# Nanobody variants against a bacterial conjugal transfer protein

Target, conjugal transfer protein: MKNDIDISALHTTPLGLDRIRRNLQLPGSADVVALCRGIVCDSTALIERKGKNWYITARQIKITVNAGSHTIITAKKSE

Starting nanobody, numbered sequentially along the chain: QWQLVESGGGLVQAGGSLRLSCTASGFGDNILFMGWYRQTAGNEREWVAFIFNGGNPIYADSVKGRFTISRDNAKNTVYLQMNSLKPEDTAVYYCATYVVITTDPRFYWGQGTPVTVSS

Co-folded model of the target and the binder:
Amino acid sequence: MKNDIDISALHTTPLGLDRIRRNLQLPGSADVVALCRGIVCDSTALIERKGKNWYITARQIKITVNAGSHTIITAKKSE
Amino acid sequence: QWQLVESGGGLVQAGGSLRLSCTASGFGDNILFMGWYRQTAGNEREWVAFIFNGGNPIYADSVKGRFTISRDNAKNTVYLQMNSLKPEDTAVYYCATYVVITTDPRFYWGQGTPVTVSS
């Protein structure tokens, strides 16, 4: 499925960084934004636009991105 | 039972190269990404690189342009080609795999491979 997400524009806030690290149990200095870009590009990723957000699901990881600002709001383990 | 088998470390002079490998078994088709962290005594593990199943590799800034991560999906093996090594690359390198089984994704770690870069 093709999508219009601009991978290079993805970013997050300091609070977003902390939240994503906790949610995904990432140790140390992992580049959270680069990790999220990699998940969005995974061959199994399903990318859907719903309202103001893109929702990316790959292998039970869910990423929420504000479509207008390309801000990664959160990434977490799916239910 | 799962295994992560690492190899390729050792002693090398600054400016030299080493290639690390890590083969994953026992995880089925549940690996989301594999990669490498490294650790020096008294410090947290530092992320080095990840590669996603079929996706692009990503690198820490400190290794971009010098290290290349690649993957053989048929063998569930990742390779880290480390070029232009510097003394500050000295560390124990841990293969890391992020595995999503059911609803509980977790990191799994190798035993670690020492790399020493002498000046």

All structures and effects described here are computed predictions, and none has been measured in an experiment.

## Contacts with target Ile61 and Ala34

The first variant has tyrosine in place of Leu32 in CDR1 and arginine in place of Pro105 in CDR3. Leu32 rests against target Arg59 and Ile61, while Pro105 meets target Ile61 and Lys77, with a backbone hydrogen bond to the latter. Predicted affinity is far lower than for the starting design. No reliable pose emerges; the larger side chains may crowd this surface, but their effects cannot be separated.

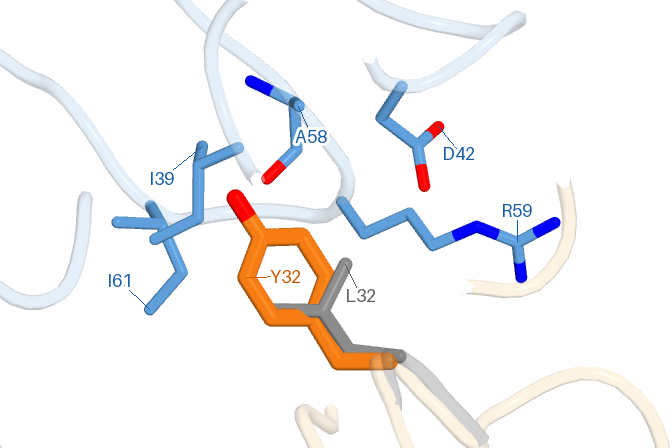
Tyrosine (new, orange) in place of Leu32 (old, gray), overlaid on the earlier pose, with target Ile39, Asp42, Ala58, Arg59 and Ile61 (blue). Only one of the repeated predictions is pictured each time, with dashes for its possible hydrogen bonds; the discussion ignores those that don't recur across predictions.

Tyrosine in place of Ile58 alters a CDR2 residue that lies against Ala34 in a target helix. The calculation disfavors it relative to the starting design. Its placement is uncertain, though a ring may fit this helix surface less easily than a compact aliphatic group.

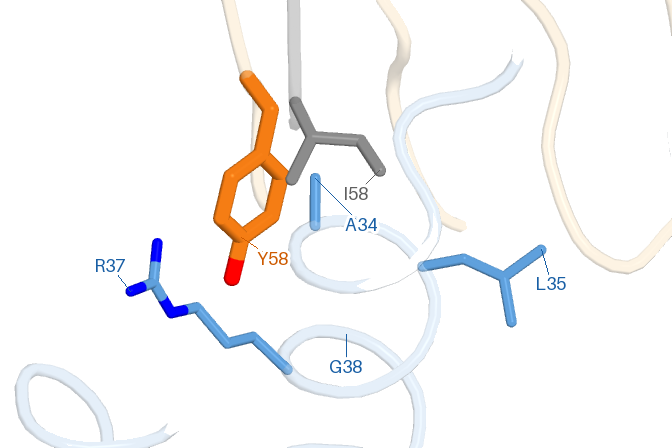
Tyrosine in place of Ile58, with target Ala34, Leu35, Arg37 and Gly38.

## CDR3 and its surroundings

Serine in place of Ile101 is combined with glycine in place of Thr103. The isoleucine has no persistent target contact, and the threonine only grazes target Gln60 and Ser78. Predicted affinity increases, making this the best design so far. Binder residues 101 to 103 now form backbone hydrogen bonds to Lys77 in a target strand, and binder Val100 reaches target Ile61 and Lys77, although binder Asp104 loses its salt bridge to that lysine. Smaller side chains may let the loop approach the strand, but neither mutation can be credited alone.

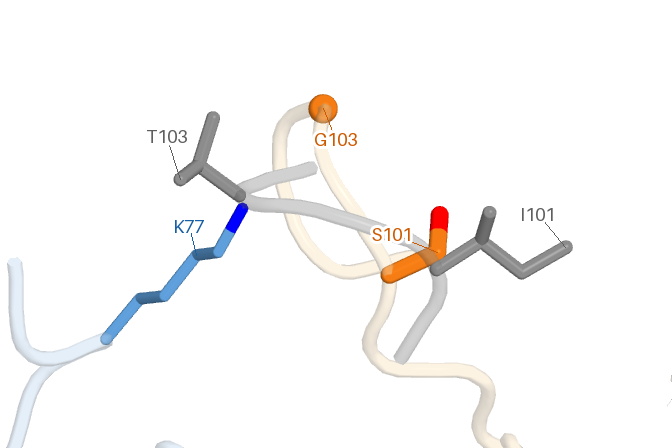
Serine and glycine in place of Ile101 and Thr103, with target Lys77 and the earlier binder overlaid on the new pose.

Tyrosine in place of Phe107 adds a hydroxyl to a ring that covers target Leu26 and Pro27. The result is a predicted loss. The ring keeps its partners, but binder Phe50 leaves target Leu35 and binder Val100 leaves target Ile61. A polar group may be awkward on this nonpolar patch.

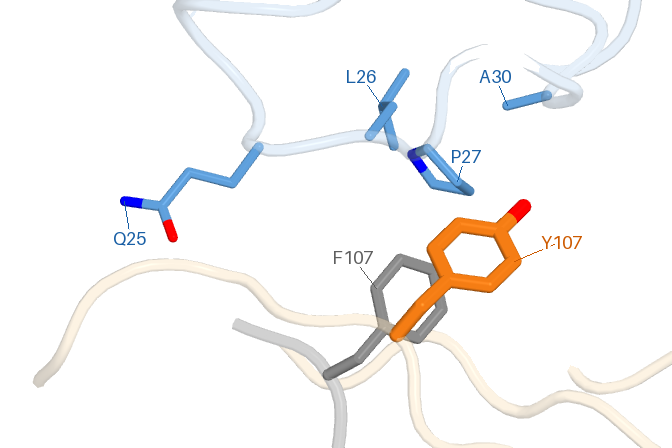
Tyrosine in place of Phe107, with target Gln25, Leu26, Pro27 and Ala30.

The next variant carries tryptophan in place of Thr102, which has a backbone hydrogen bond to target Lys77. It is predicted to stabilize the complex and is carried forward. The indole only brushes target Gln60, so direct packing does not explain the gain. The loop may settle differently: binder Asp104 regains its salt bridge to target Lys77, while binder Val100 and Ser101 lose contact with that lysine.

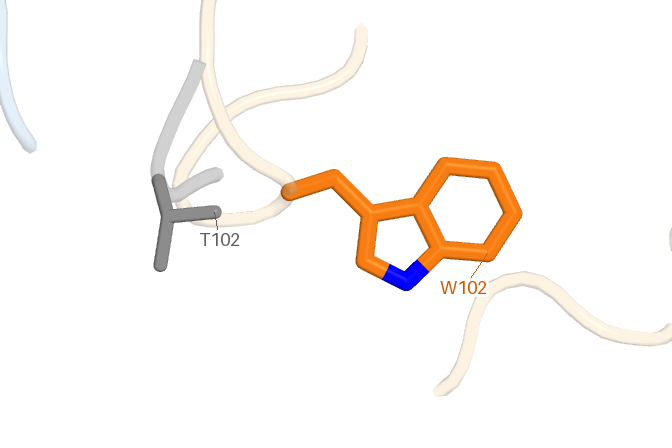
Tryptophan in place of Thr102, with the earlier binder overlaid on the new pose and no target residue near enough to draw.

Tyrosine in place of Pro105 replaces a residue that now sits against target Gln60 and Lys77, with a backbone hydrogen bond to the lysine. Predicted affinity decreases sharply. The tyrosine contacts target Leu24, Ile61 and Lys77 and bonds to the target backbone at Gln60, yet the bond to Lys77 disappears, and binder Asp29, Leu32 and Phe50 lose contacts. Both variants lacking this proline fare poorly, suggesting that its compact, rigid ring shapes CDR3.

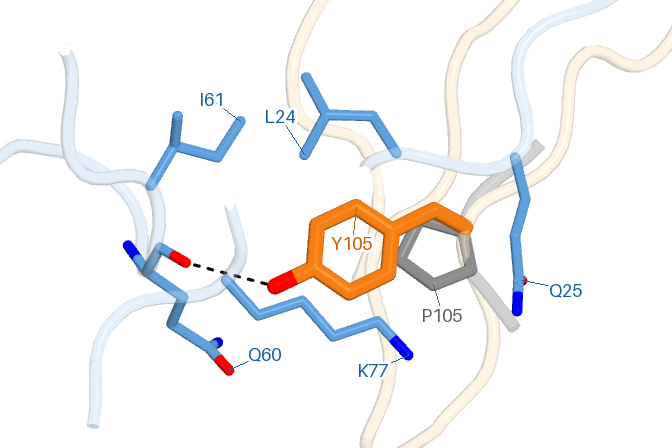
Tyrosine in place of Pro105, with target Leu24, Gln60, Ile61 and Lys77 and the earlier binder overlaid on the new pose.

Leucine in place of Phe33 accompanies tyrosine in place of Ser101. Phe33, in CDR1, lies on target Leu35, and Ser101 now has a backbone hydrogen bond to target Gln60. The pair is disfavored by the calculation. The leucine scarcely reaches Leu35, the tyrosine leans on Gln60 without the hydrogen bond, and binder Asp104 loses its salt bridge. Either mutation could be responsible.

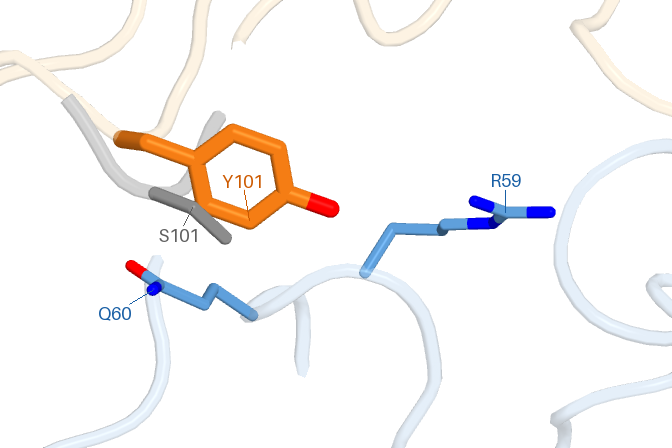
Tyrosine in place of Ser101, with target Arg59 and Gln60.

## CDR2 and the hydrophobic contacts

Threonine in place of Pro57 changes a CDR2 residue with no lasting target contact. Predicted affinity is higher, and the mutation joins the best design so far. The threonine makes no steady contact either, so the effect is probably indirect, perhaps through a freer backbone. Binder Leu32 trades target Ile39 for Ala58, and framework Trp47 trades target Ala30 for Ala34. Framework Arg45 gains a backbone hydrogen bond to target Ser29, while framework Tyr37 loses its bond to target Pro27.

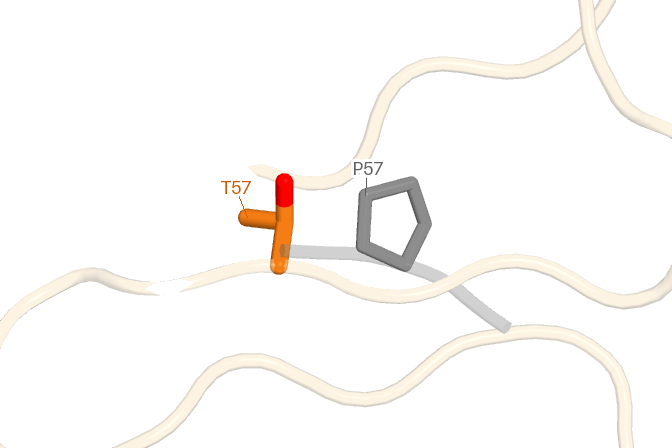
Threonine in place of Pro57, with no target residue near enough to draw.

Phenylalanine in place of Tyr98 removes the hydroxyl from a CDR3 residue that bonds to the target backbone at Leu24 and touches target Leu26. A large predicted loss follows. The pose shifts, and the ring moves to target Leu35, suggesting that the hydrogen bond helps hold the binder in register.

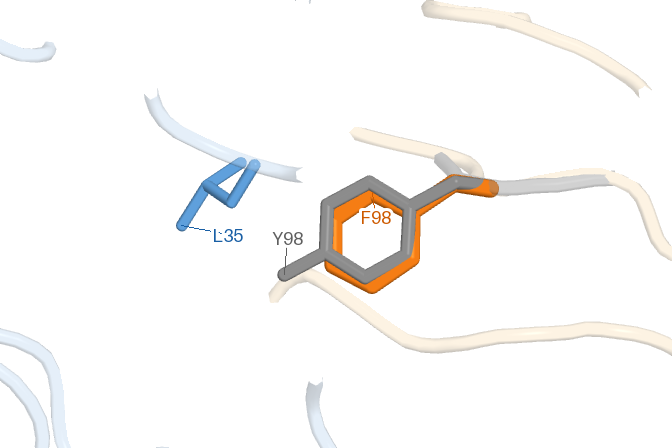
Phenylalanine in place of Tyr98, with target Leu35 and the earlier binder overlaid on the new pose.

Lysine in place of Leu32 introduces a charge where the leucine meets target Ala58, Arg59 and Ile61. The calculation strongly disfavors it. No dependable pose is found, but a positive group beside an arginine and nonpolar side chains is plausibly costly.

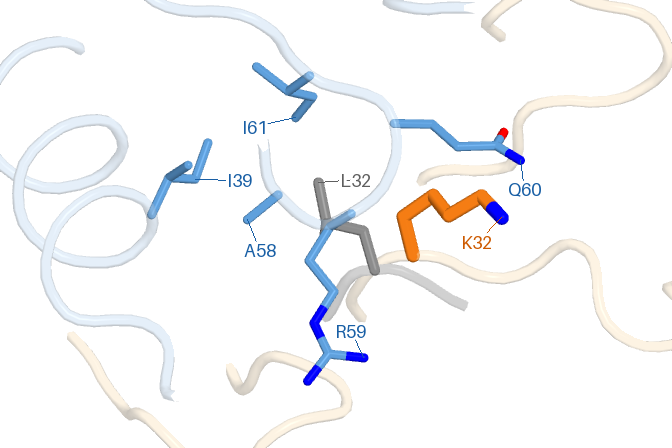
Lysine in place of Leu32, with target Ile39, Ala58, Arg59, Gln60 and Ile61.

Glutamine in place of Phe52 replaces a CDR2 ring that spans target Leu35, Gly38, Ile39 and Asp42. This is predicted to destabilize the complex greatly, and the binding geometry is unresolved. A helical glycine leaves a shallow hollow, which a flat ring probably covers better than a flexible polar chain.

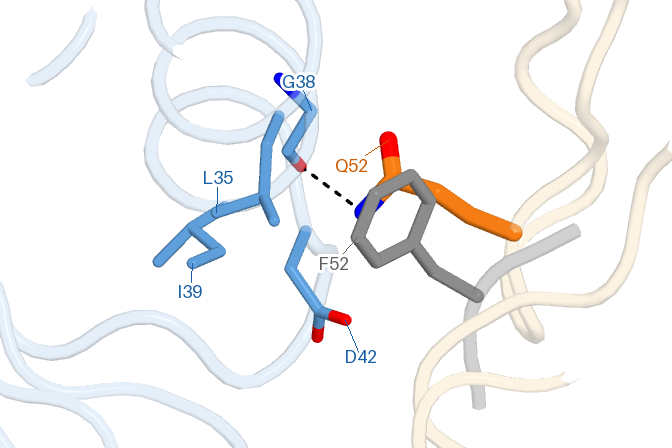
Glutamine in place of Phe52, with target Leu35, Gly38, Ile39 and Asp42.

## The target loops and adjoining helix

Threonine in place of Val100 alters a CDR3 residue that touches target Gln60, Ile61 and Lys77 and has a backbone hydrogen bond to the lysine. Predicted affinity is essentially unchanged, and valine stays. The similarly shaped threonine keeps that bond and the Ile61 contact, and adds a hydrogen bond to the target backbone at Arg59, which may just repay the cost of burying a hydroxyl.

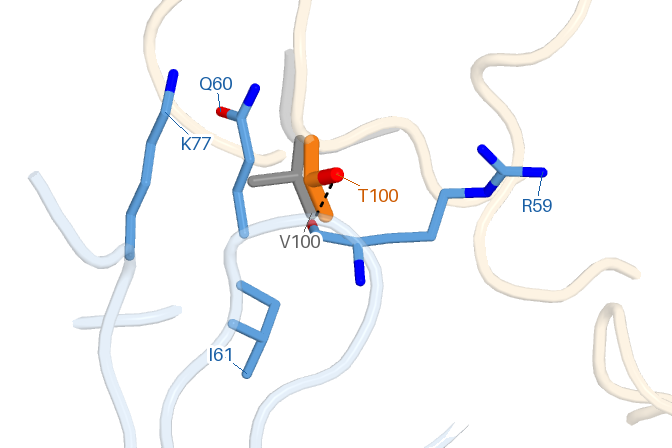
Threonine in place of Val100, with target Arg59, Gln60, Ile61 and Lys77.

Tryptophan in place of Phe52 enlarges the ring lying over target Leu35, Gly38, Ile39 and Asp42. Predicted affinity is much lower, and the binder cannot be placed reliably. Taken with the glutamine variant, this suggests that the site selects for size as well as hydrophobicity.

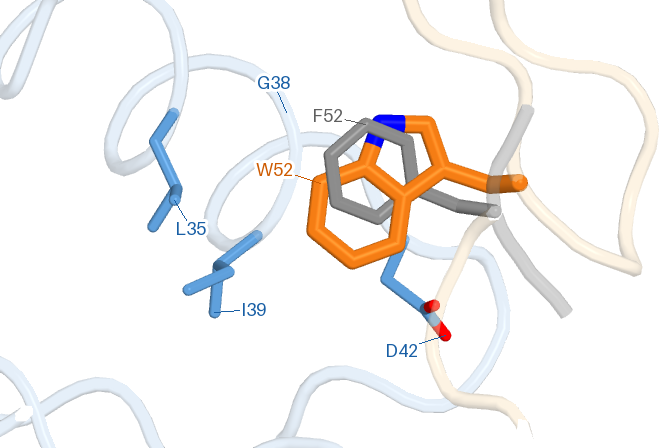
Tryptophan in place of Phe52, with target Leu35, Gly38, Ile39 and Asp42.

Serine in place of Asn53 shortens a CDR2 side chain that only skims target Asp42, Thr44 and Arg59. The calculation shows no clear preference, so asparagine is retained. Serine makes the same faint contacts, consistent with a peripheral position.

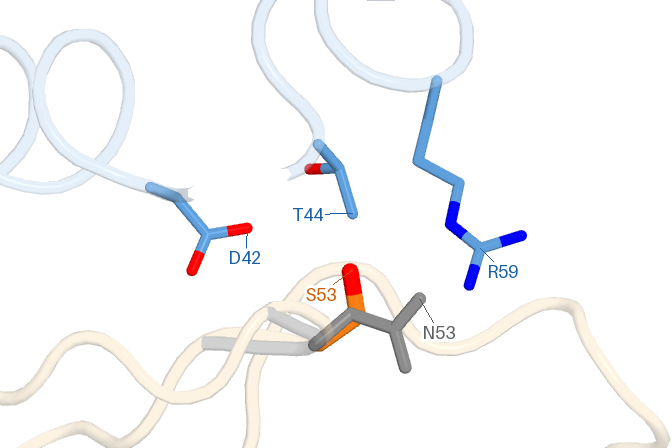
Serine in place of Asn53, with target Asp42, Thr44 and Arg59.

Tyrosine in place of Val100 puts a ring where valine meets target Gln60, Ile61 and Lys77. The predicted loss is large, with no trustworthy pose. Because threonine is tolerated, bulk or the loss of beta branching is a likelier cause than polarity.

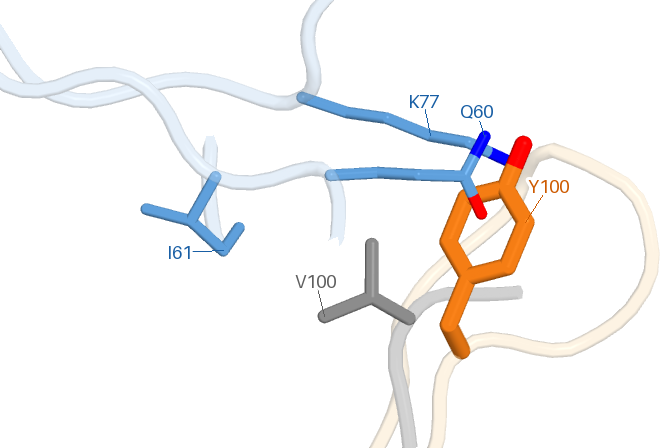
Tyrosine in place of Val100, overlaid on the earlier pose, with target Gln60, Ile61 and Lys77.

Leucine in place of Tyr98 exchanges the side chain that bonds to target Leu24 and rests on target Leu26. Predicted affinity decreases. Leucine hardly reaches either residue, and binder Val100 loses its bond to target Lys77. Both replacements of Tyr98 forfeit its hydrogen bond; new bonds from binder Ile31 and Asn53 to target Arg59 may soften the loss here.

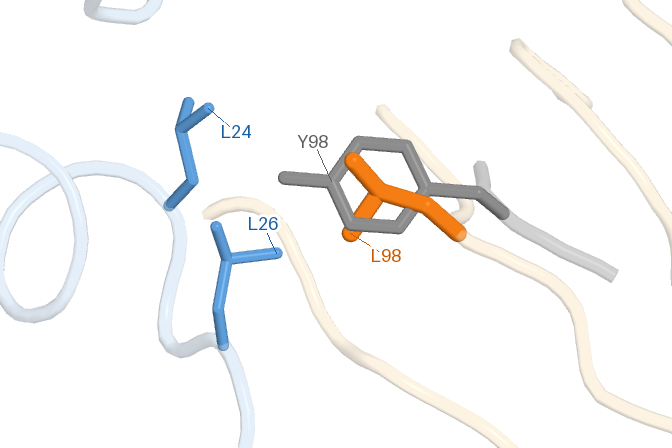
Leucine in place of Tyr98, with target Leu24 and Leu26.

## The whole interface

The best design overall has threonine in place of Pro57, serine in place of Ile101, tryptophan in place of Thr102 and glycine in place of Thr103. Its predicted affinity is far higher than that of the starting design, and its interface is modeled with moderate confidence.

Final nanobody: QWQLVESGGGLVQAGGSLRLSCTASGFGDNILFMGWYRQTAGNEREWVAFIFNGGNTIYADSVKGRFTISRDNAKNTVYLQMNSLKPEDTAVYYCATYVVSWGDPRFYWGQGTPVTVSS

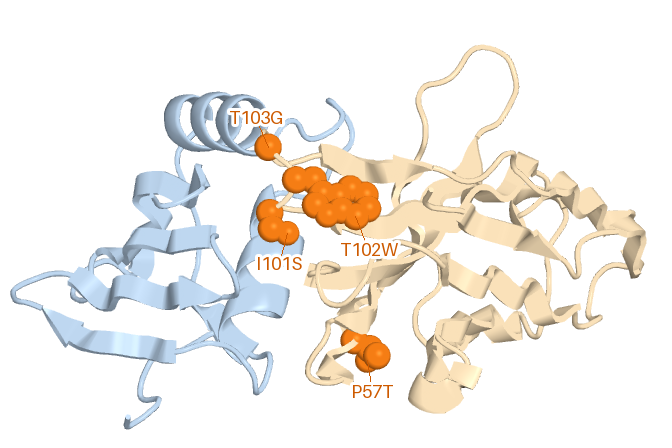
The final complex, with the target pale blue, the binder pale orange and side chains that differ from the start as orange spheres.

The predictions favor closely sized nonpolar side chains on the binder: phenylalanine at 52 over target Gly38, leucine at 32 beside target Ile61, isoleucine at 58 on target Ala34 and phenylalanine at 107 on target Pro27. In CDR3 they favor tyrosine at 98 to bond with the target backbone at Leu24, a small branched residue at 100, and proline at 105. Serine at 101 paired with glycine at 103, tryptophan at 102 and threonine at 57 are also preferred, apparently through loop shape more than side-chain contact. The calculations argue against larger rings at binder positions 52, 58, 100 and 105, a positive charge at 32, added polarity at 52 or 107, and removal of the hydroxyl at 98.